A helical minibinder against a DUF4440 domain

The target, a DUF4440 domain-containing protein from Rhodobacterales: MTISAIDALNKWKNAIDNGNLAGLDNMLADDFIFENRAGDKDDRNTVLEWANNADFTCNEFIVYHEDENVICGRHSFEAPDEPKQQVMFFARYEGGKCKFWKVHGS

The starting binder: RERRYFRFKDRDRSRKDREERRREYEREFKEKLEEYRDYISEKTYNKLIKFVDAFFDNRDEDFDDSFFEFFYELIVEIAKLYREERRRR

Predicted starting complex, target first:
């Protein structure tokens, strides 16, 4: 079954914008890892903490690829007093859970 | 050696050069993906071709070389993932 990139992005957005972690929490595998452009890695609990405390938002979702195992696309990043940025992402799924999410910012 | 004043001239002519570089990247990505064609299913190959097409169809976004390098790494990692699953079967 194809992983919906838009649904995944909306789960992040609900956590970041509204403090509603339920969708994100359910999507992430127990051993989930998030990796930024610099190669820093955050585990599942760390990611849920900063998503819950985010002072930024993401919009302008564009899907490049989605299949049964991986999704890739991009979104905007907007924070107070910062220029709008574009972020490209890649995520890998196993058993319907997200195991890995990597981002590359402009 | 690159001069700062000539960057504006280069940018004007480099609209054509940027488009040519994008086509070169697209060709390189597809050539790299072709190296995996015999090792992955036709279904997987076709999905990755669509991935490359979707990426390069985004002509309104000026990504720097680091974005192209990131995308290249993703294409390779995805192809390797499906190659390893096929070999284990």
């Amino acid at each position: 079954m194809t992983i919906s990139a838009i649904d995944a992005l909306n789960k992040w957005k609900n956590a970041i914008d509204n403090g509603n972690l339920a969708g994100l929490d359910n999507m992430l595998a127990d051993d989930f890892i998030f990796e930024n452009r610099a190669g820093d890695k955050d585990d599942r609990n760390t990611v849920l903490e900063w998503a819950n405390n985010a002072d930024f938002t993401c919009n302008e979702f564009i899907v490049y690829h989605e299949d049964e195992n991986v999704i890739c696309g991009r979104h905007s990043f907007e924070a107070p007093d910062e220029p709008k940025q574009q972020v490209m992402f890649f995520a890998r799924y196993e058993g319907g859970k997200c195991k890995f999410w990597k981002v590359h910012g402009s | 050696r690159e001069r700062r004043y000539f960057r504006f001239k280069d940018r004007d002519r480099s609209r054509k050069d940027r488009e040519e570089r994008r086509r070169e990247y697209e060709r390189e990505f597809k050539e790299k993906l072709e190296e995996y064609r015999d090792y992955i299913s036709e279904k997987t190959y076709n999905k990755l071709i669509k991935f490359v097409d979707a990426f390069f169809d985004n002509r309104d976004e000026d990504f720097d070389d680091s974005f192209f390098e990131f995308f290249y790494e993703l294409i390779v990692e995805i192809a390797k993932l499906y190659r390893e699953e096929r070999r284990r079967r």

The site is mostly β-sheet. Target residues Y64, V70, C72, M88 and F90 offer a largely nonpolar surface, accompanied by polar R74, Q86, K102 and H104 and by loops bearing D67, E68, N69 and S106. The binder meets it with its third helix, which carries F51 and F55, a loop carrying F63, and its fourth helix, running past F67, F70 and L74 to Y82. All structures and binding effects described here are model predictions, not experimental observations.

The first candidate combines A54V and F71Q. Binder A54 grazes target Y64, and binder F71 rests on target M88. Predicted binding is weaker than for the starting design, which remains the incumbent, or best so far. No reliable pose emerges. Valine may crowd the tyrosine, or glutamine may cover the methionine poorly; the pairing leaves this open.

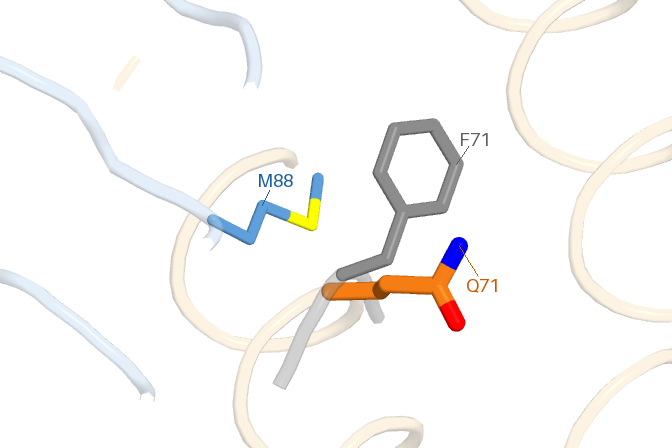
F71Q beside target M88, with the old side chain in gray, the new one in orange and target residues in blue. In every panel, a dashed line is a polar contact in that particular model; the text counts only contacts that most of the models share.

Y82K replaces a fourth-helix tyrosine that hydrogen-bonds to target D67 and N69. The candidate scores above the incumbent and takes its place. The lysine only brushes target D67 and E68, but the binder shifts, bringing its T44 to target H65 and its K47 to target Y64. A positive charge plausibly suits this acidic loop, although the new pose may matter as much.

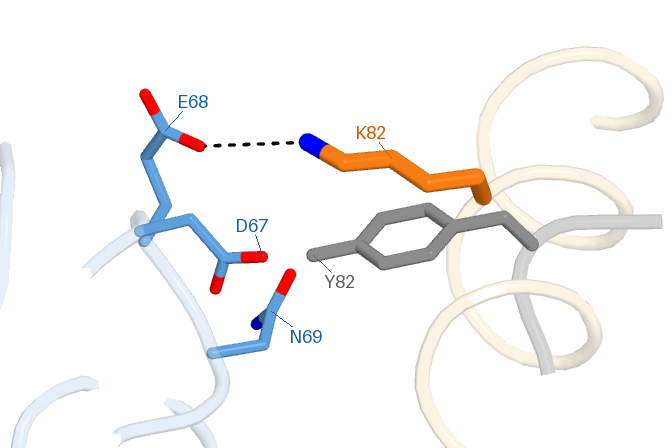
Y82K with target D67, E68 and N69.

D62S and E73D come together. Binder D62, in the loop, skims target Q86 and S106, while binder E73 lies against target F90 and K102. Predicted binding is about the same, and neither swap is kept. The serine hydrogen-bonds to target R74, packs against Q86 and makes a backbone hydrogen bond to S106. The aspartate stays on F90 and forms a salt bridge with K102. These added polar bonds bring no net gain, perhaps because water competes for them.

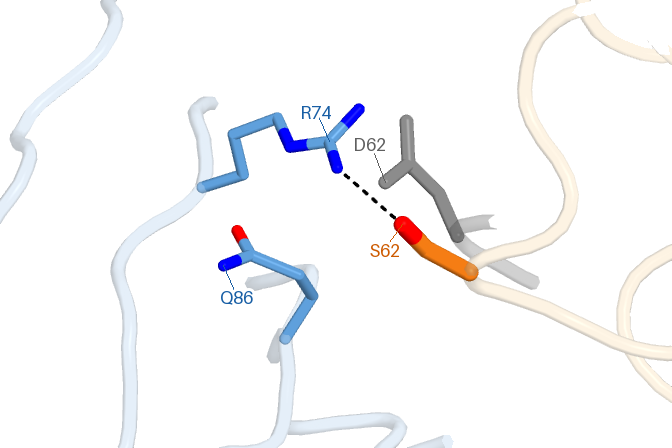
D62S with target R74 and Q86.

The next candidate carries F51W and S66N. Binder F51 sits on target Y64 and M88, and binder S66 hydrogen-bonds to target R37 and H104. It scores below the incumbent and cannot be docked with confidence. Both replacements are larger, so crowding at either position could be responsible.

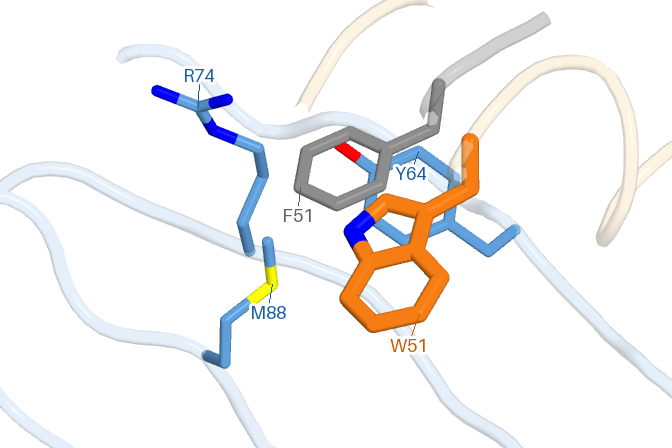
F51W, overlaid on the earlier design's pose, with target Y64, R74 and M88.

D62W is paired with K82Y, a return to the starting tyrosine. The outgoing residues make only light contact, binder D62 with target Q86 and S106, and binder K82 with target D67 and E68. The result is level with the incumbent, which stays. Tryptophan lies against target R74 and Q86, the tyrosine recovers its hydrogen bonds to D67 and N69, and the pose moves again. The tryptophan may be making up for the lost lysine, but the two effects cannot be separated.

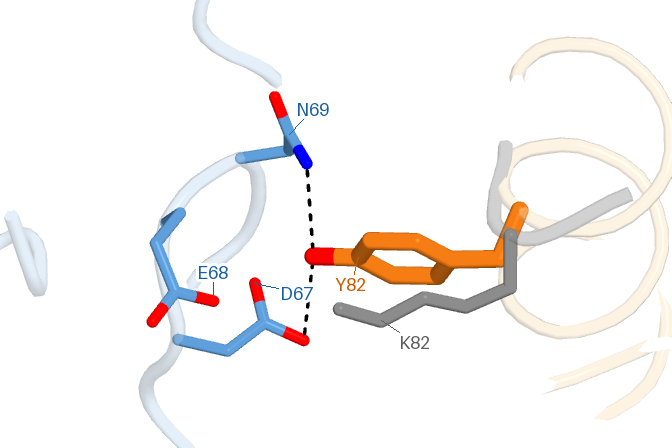
K82Y with target D67, E68 and N69.

F51M and F70I exchange two binder rings for aliphatic side chains. F51 contacts target Y64 and M88, while F70 spreads across target M88, F89, F90, K102 and H104. Predicted binding weakens, and the model settles on no dependable pose. Isoleucine probably cannot cover the sheet as a flat ring does, though the methionine may share the blame.

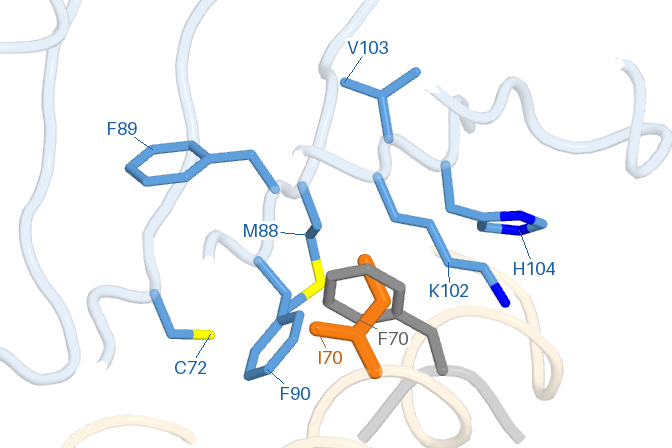
F70I amid target C72, M88, F89, F90, K102, V103 and H104.

F67N alters a fourth-helix residue that, in the incumbent, only just reaches target H104. This candidate scores lower, and its placement is uncertain. So faint a contact does not explain the loss. The ring may help support the binder's own structure in a way that asparagine does not.

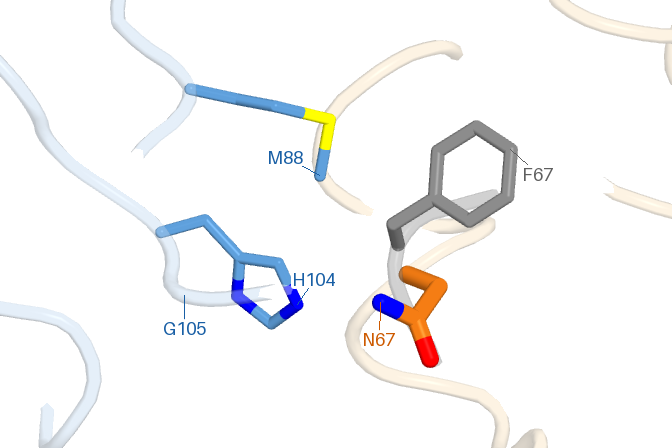
F67N with target M88, H104 and G105.

E73Y puts an aromatic ring in place of the binder glutamate lying on target F90 and K102. Predicted binding is weaker, with no trustworthy pose. Since aspartate was tolerated here, albeit alongside another swap, the likely cost is the loss of a negative charge near K102.

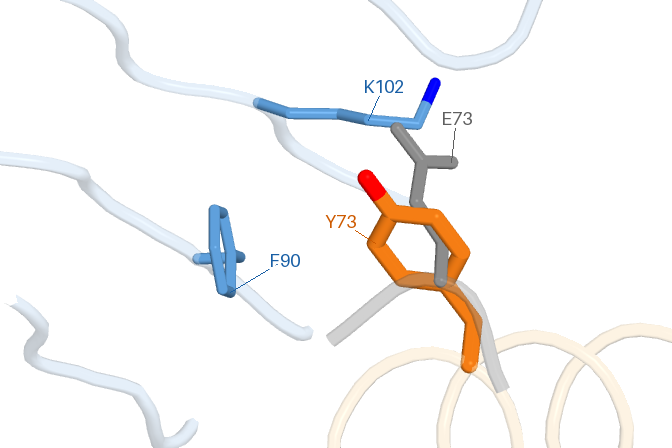
E73Y with target F90 and K102.

F63M changes the binder loop residue that nestles against target Q86, V87 and M88. The candidate falls below the incumbent and lacks a well-defined pose. Methionine is still hydrophobic, which suggests that the shape and rigidity of the phenyl ring matter too.

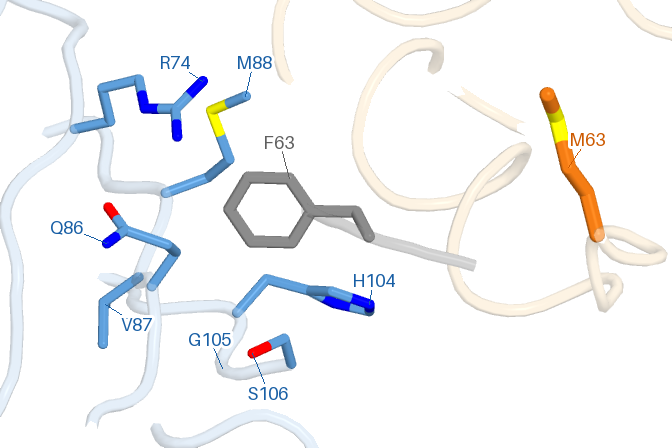
F63M, overlaid on the earlier design's pose, with target R74, Q86, V87, M88, H104, G105 and S106.

E73K reverses the charge of the binder residue next to target F90 and K102. Predicted binding is again weaker, and the complex is not reliably modelled. Lysine facing lysine should repel, and the three swaps at this position together point to a preference for an acid.

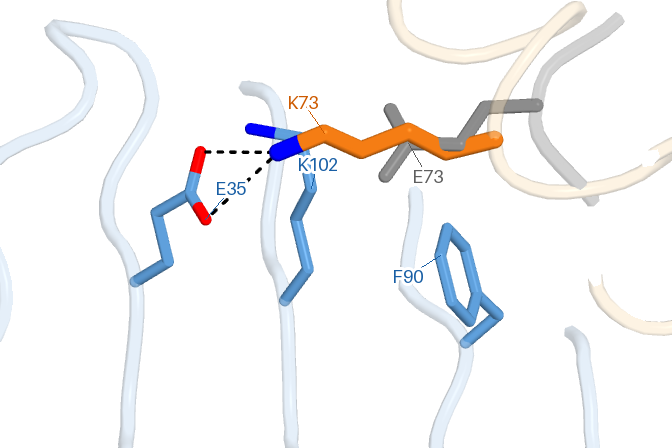
E73K with target E35, F90 and K102.

F67Q returns to the binder phenylalanine that grazes target H104. The candidate scores far below the incumbent, and no convincing pose is found. As with asparagine, a neutral amide seems unable to replace whatever the ring provides, though the contacts do not account for so large a drop.

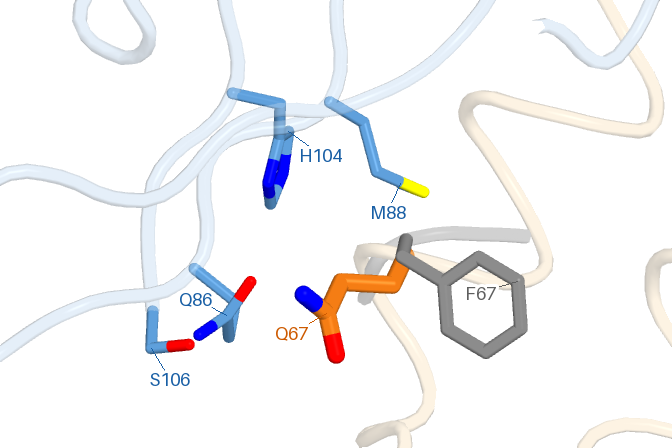
F67Q with target Q86, M88, H104 and S106.

F51L arrives with D62E. Binder F51 covers target Y64 and M88, and binder D62 lies just within reach of target Q86 and S106. Predicted binding is weaker, so the incumbent still differs from the start only by Y82K. Leucine keeps both of the ring's partners, the glutamate finds no lasting contact, and the pose shifts. These small changes do not identify a cause.

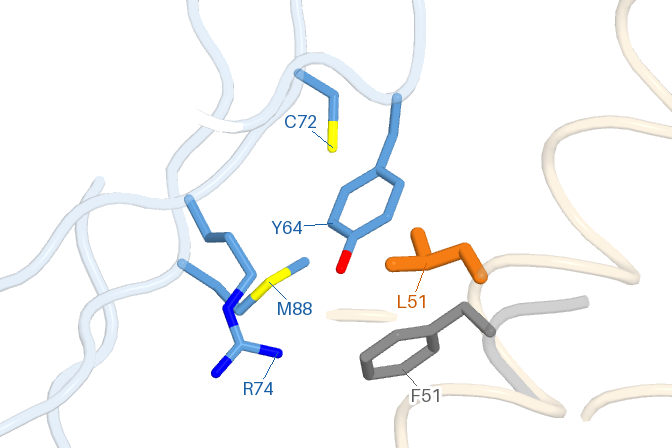
F51L with target Y64, C72, R74 and M88.

F67D and L74S make two fourth-helix positions polar. Binder F67 has its slight contact with target H104, and binder L74 packs against target C72 and F90. Predicted binding is far stronger, and both swaps pass into a new incumbent. The aspartate lies on target M88 and hydrogen-bonds to H104 and S106, while the serine retains contact with F90. The binder resettles, its K47 now meeting target H65 and the backbone of E66. A carboxylate may secure bonds that the amides could not, and the small serine may let the helix sit closer. Neither swap is tested alone, so the credit belongs to the pair.

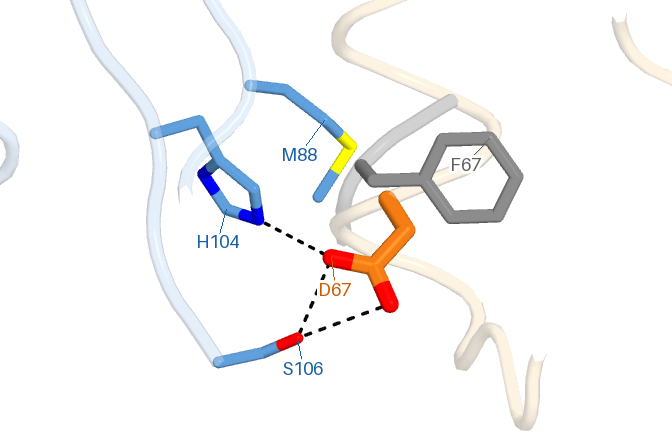
F67D with target M88, H104 and S106.

S74K lengthens the binder side chain resting on target F90. This candidate scores far below the new incumbent. The lysine still touches F90, but the binder moves, and its K47 trades target H65 and E66 for the backbone of V63. Even a new salt bridge from binder D60 to target R74 does not compensate. A long, charged side chain probably fits poorly over this nonpolar patch.

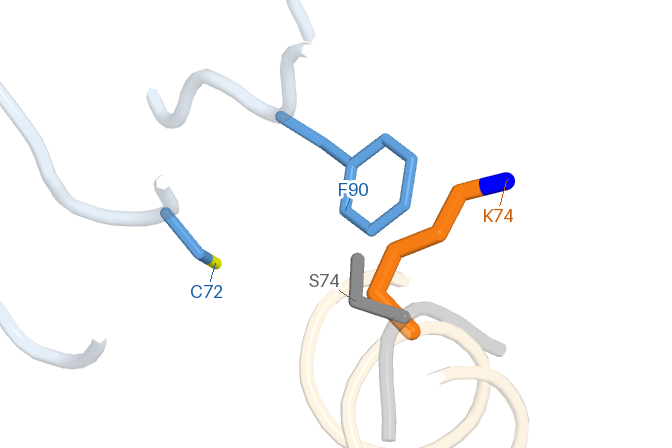
S74K with target C72 and F90.

D64Q and D67G remove two binder acids. D64, in the loop, brushes target S106, while D67 lies on target M88 and bonds to H104 and S106. Predicted binding is much weaker. The glutamine has no stable partner, glycine scarcely touches M88 and H104, and binder E77 loses a salt bridge to target K102. The missing hydrogen bonds, with glycine's tendency to loosen a helix, are the likeliest explanation, although D64Q may contribute.

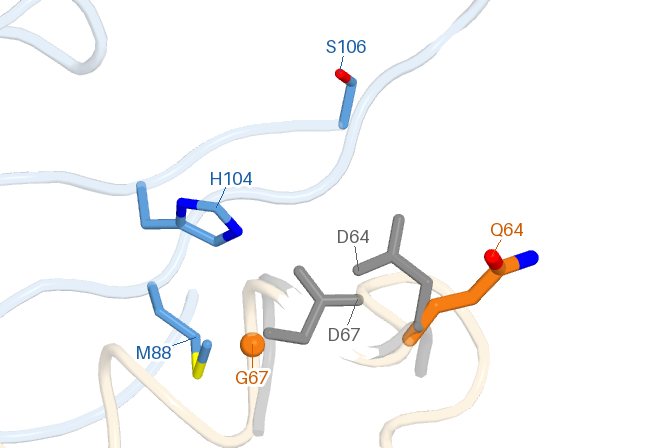
D67G and D64Q with target M88, H104 and S106.

F51A trims a third-helix ring that now contacts target Y64, H65 and C72. The candidate scores above the incumbent and succeeds it. Alanine keeps only the contact with Y64. Binder F55 gains target M88 as binder F71 leaves M88 and C72, and binder E77 forms a salt bridge with target R92. Removing bulk apparently lets the neighbors settle more favorably. Tryptophan, methionine and leucine all retained substantial bulk here, but they came with other swaps and in an earlier design, so the comparison is loose.

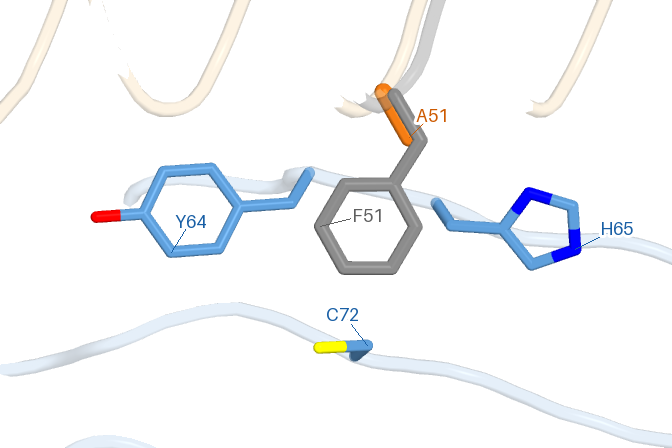
F51A with target Y64, H65 and C72.

E85Q neutralizes a fourth-helix glutamate that hydrogen-bonds to target N69. Predicted binding is essentially unchanged, and the glutamate is retained. Glutamine makes a hydrogen bond to the same partner, and binder L81 also comes to touch N69. The charge appears dispensable here.

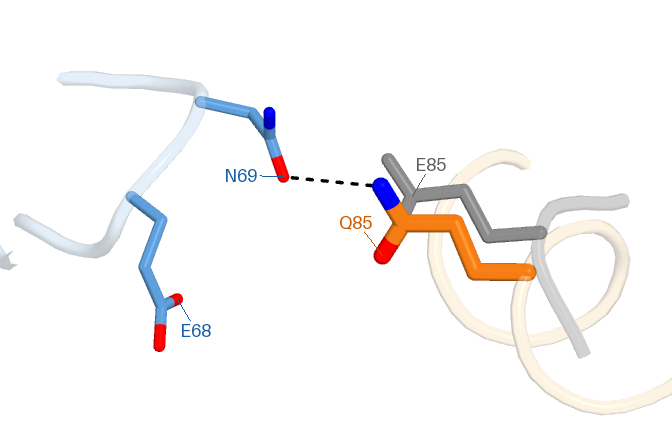
E85Q with target E68 and N69.

F63H and F70R replace two binder phenylalanines. F63 now leans on target R74, and F70 spans target M88, F89, F90, K102, V103 and H104. The candidate scores far below the incumbent, without a credible pose. Arginine would bring a positive charge near K102 and sacrifice broad nonpolar packing, while histidine makes the loop's ring more polar. Either could do the damage.

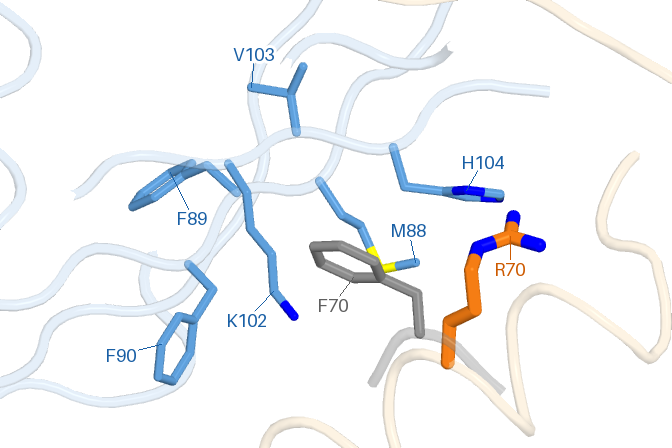
F70R, overlaid on the earlier design's pose, with target M88, F89, F90, K102, V103 and H104.

The best design overall carries F51A, F67D, L74S and Y82K. Its predicted binding is far stronger than that of the starting binder, and its interface is modelled with confidence.

Its sequence: RERRYFRFKDRDRSRKDREERRREYEREFKEKLEEYRDYISEKTYNKLIKAVDAFFDNRDEDFDDSDFEFFYESIVEIAKLKREERRRR

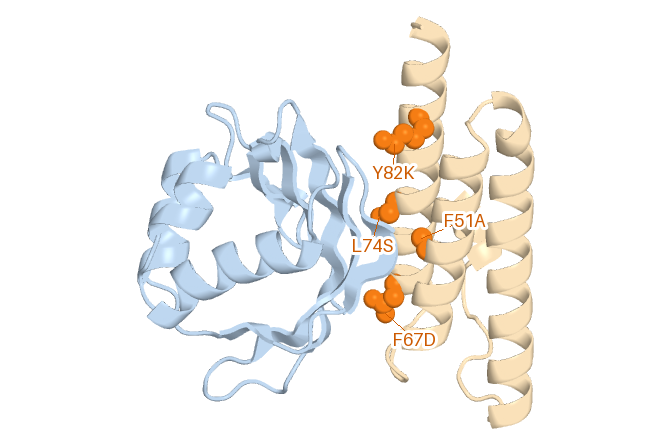
The whole final complex, with the target in pale blue, the binder in pale orange and side chains that differ from the start as orange spheres.

Against this target, the predictions favor a nonpolar center with polar partners around it. Binder F70 covers the sheet around target M88 and F90, F55 and F71 meet target Y64, I78 reaches target V70 and F90, and F63 leans on target R74. Phenylalanine is the favored choice at binder positions 63 and 70, although only 63 was changed alone. Among these large side chains, small ones do well, with alanine at 51 against target Y64 and serine at 74 against target F90.

At the edges, the predictions favor aspartate at binder position 67, in company with that serine, bonding to target H104 and S106. They also favor an acid at 73, near target K102, and lysine at 82, which in the final model forms a salt bridge with target D67. Binder K47 and E77 add links to the backbone of target E66 and to target R92, and either glutamate or glutamine at 85 serves target N69. The changes to avoid, on this computed evidence, are lysine at binder 73 or 74, tyrosine at 73, methionine at 63, and a neutral amide or probably glycine at 67.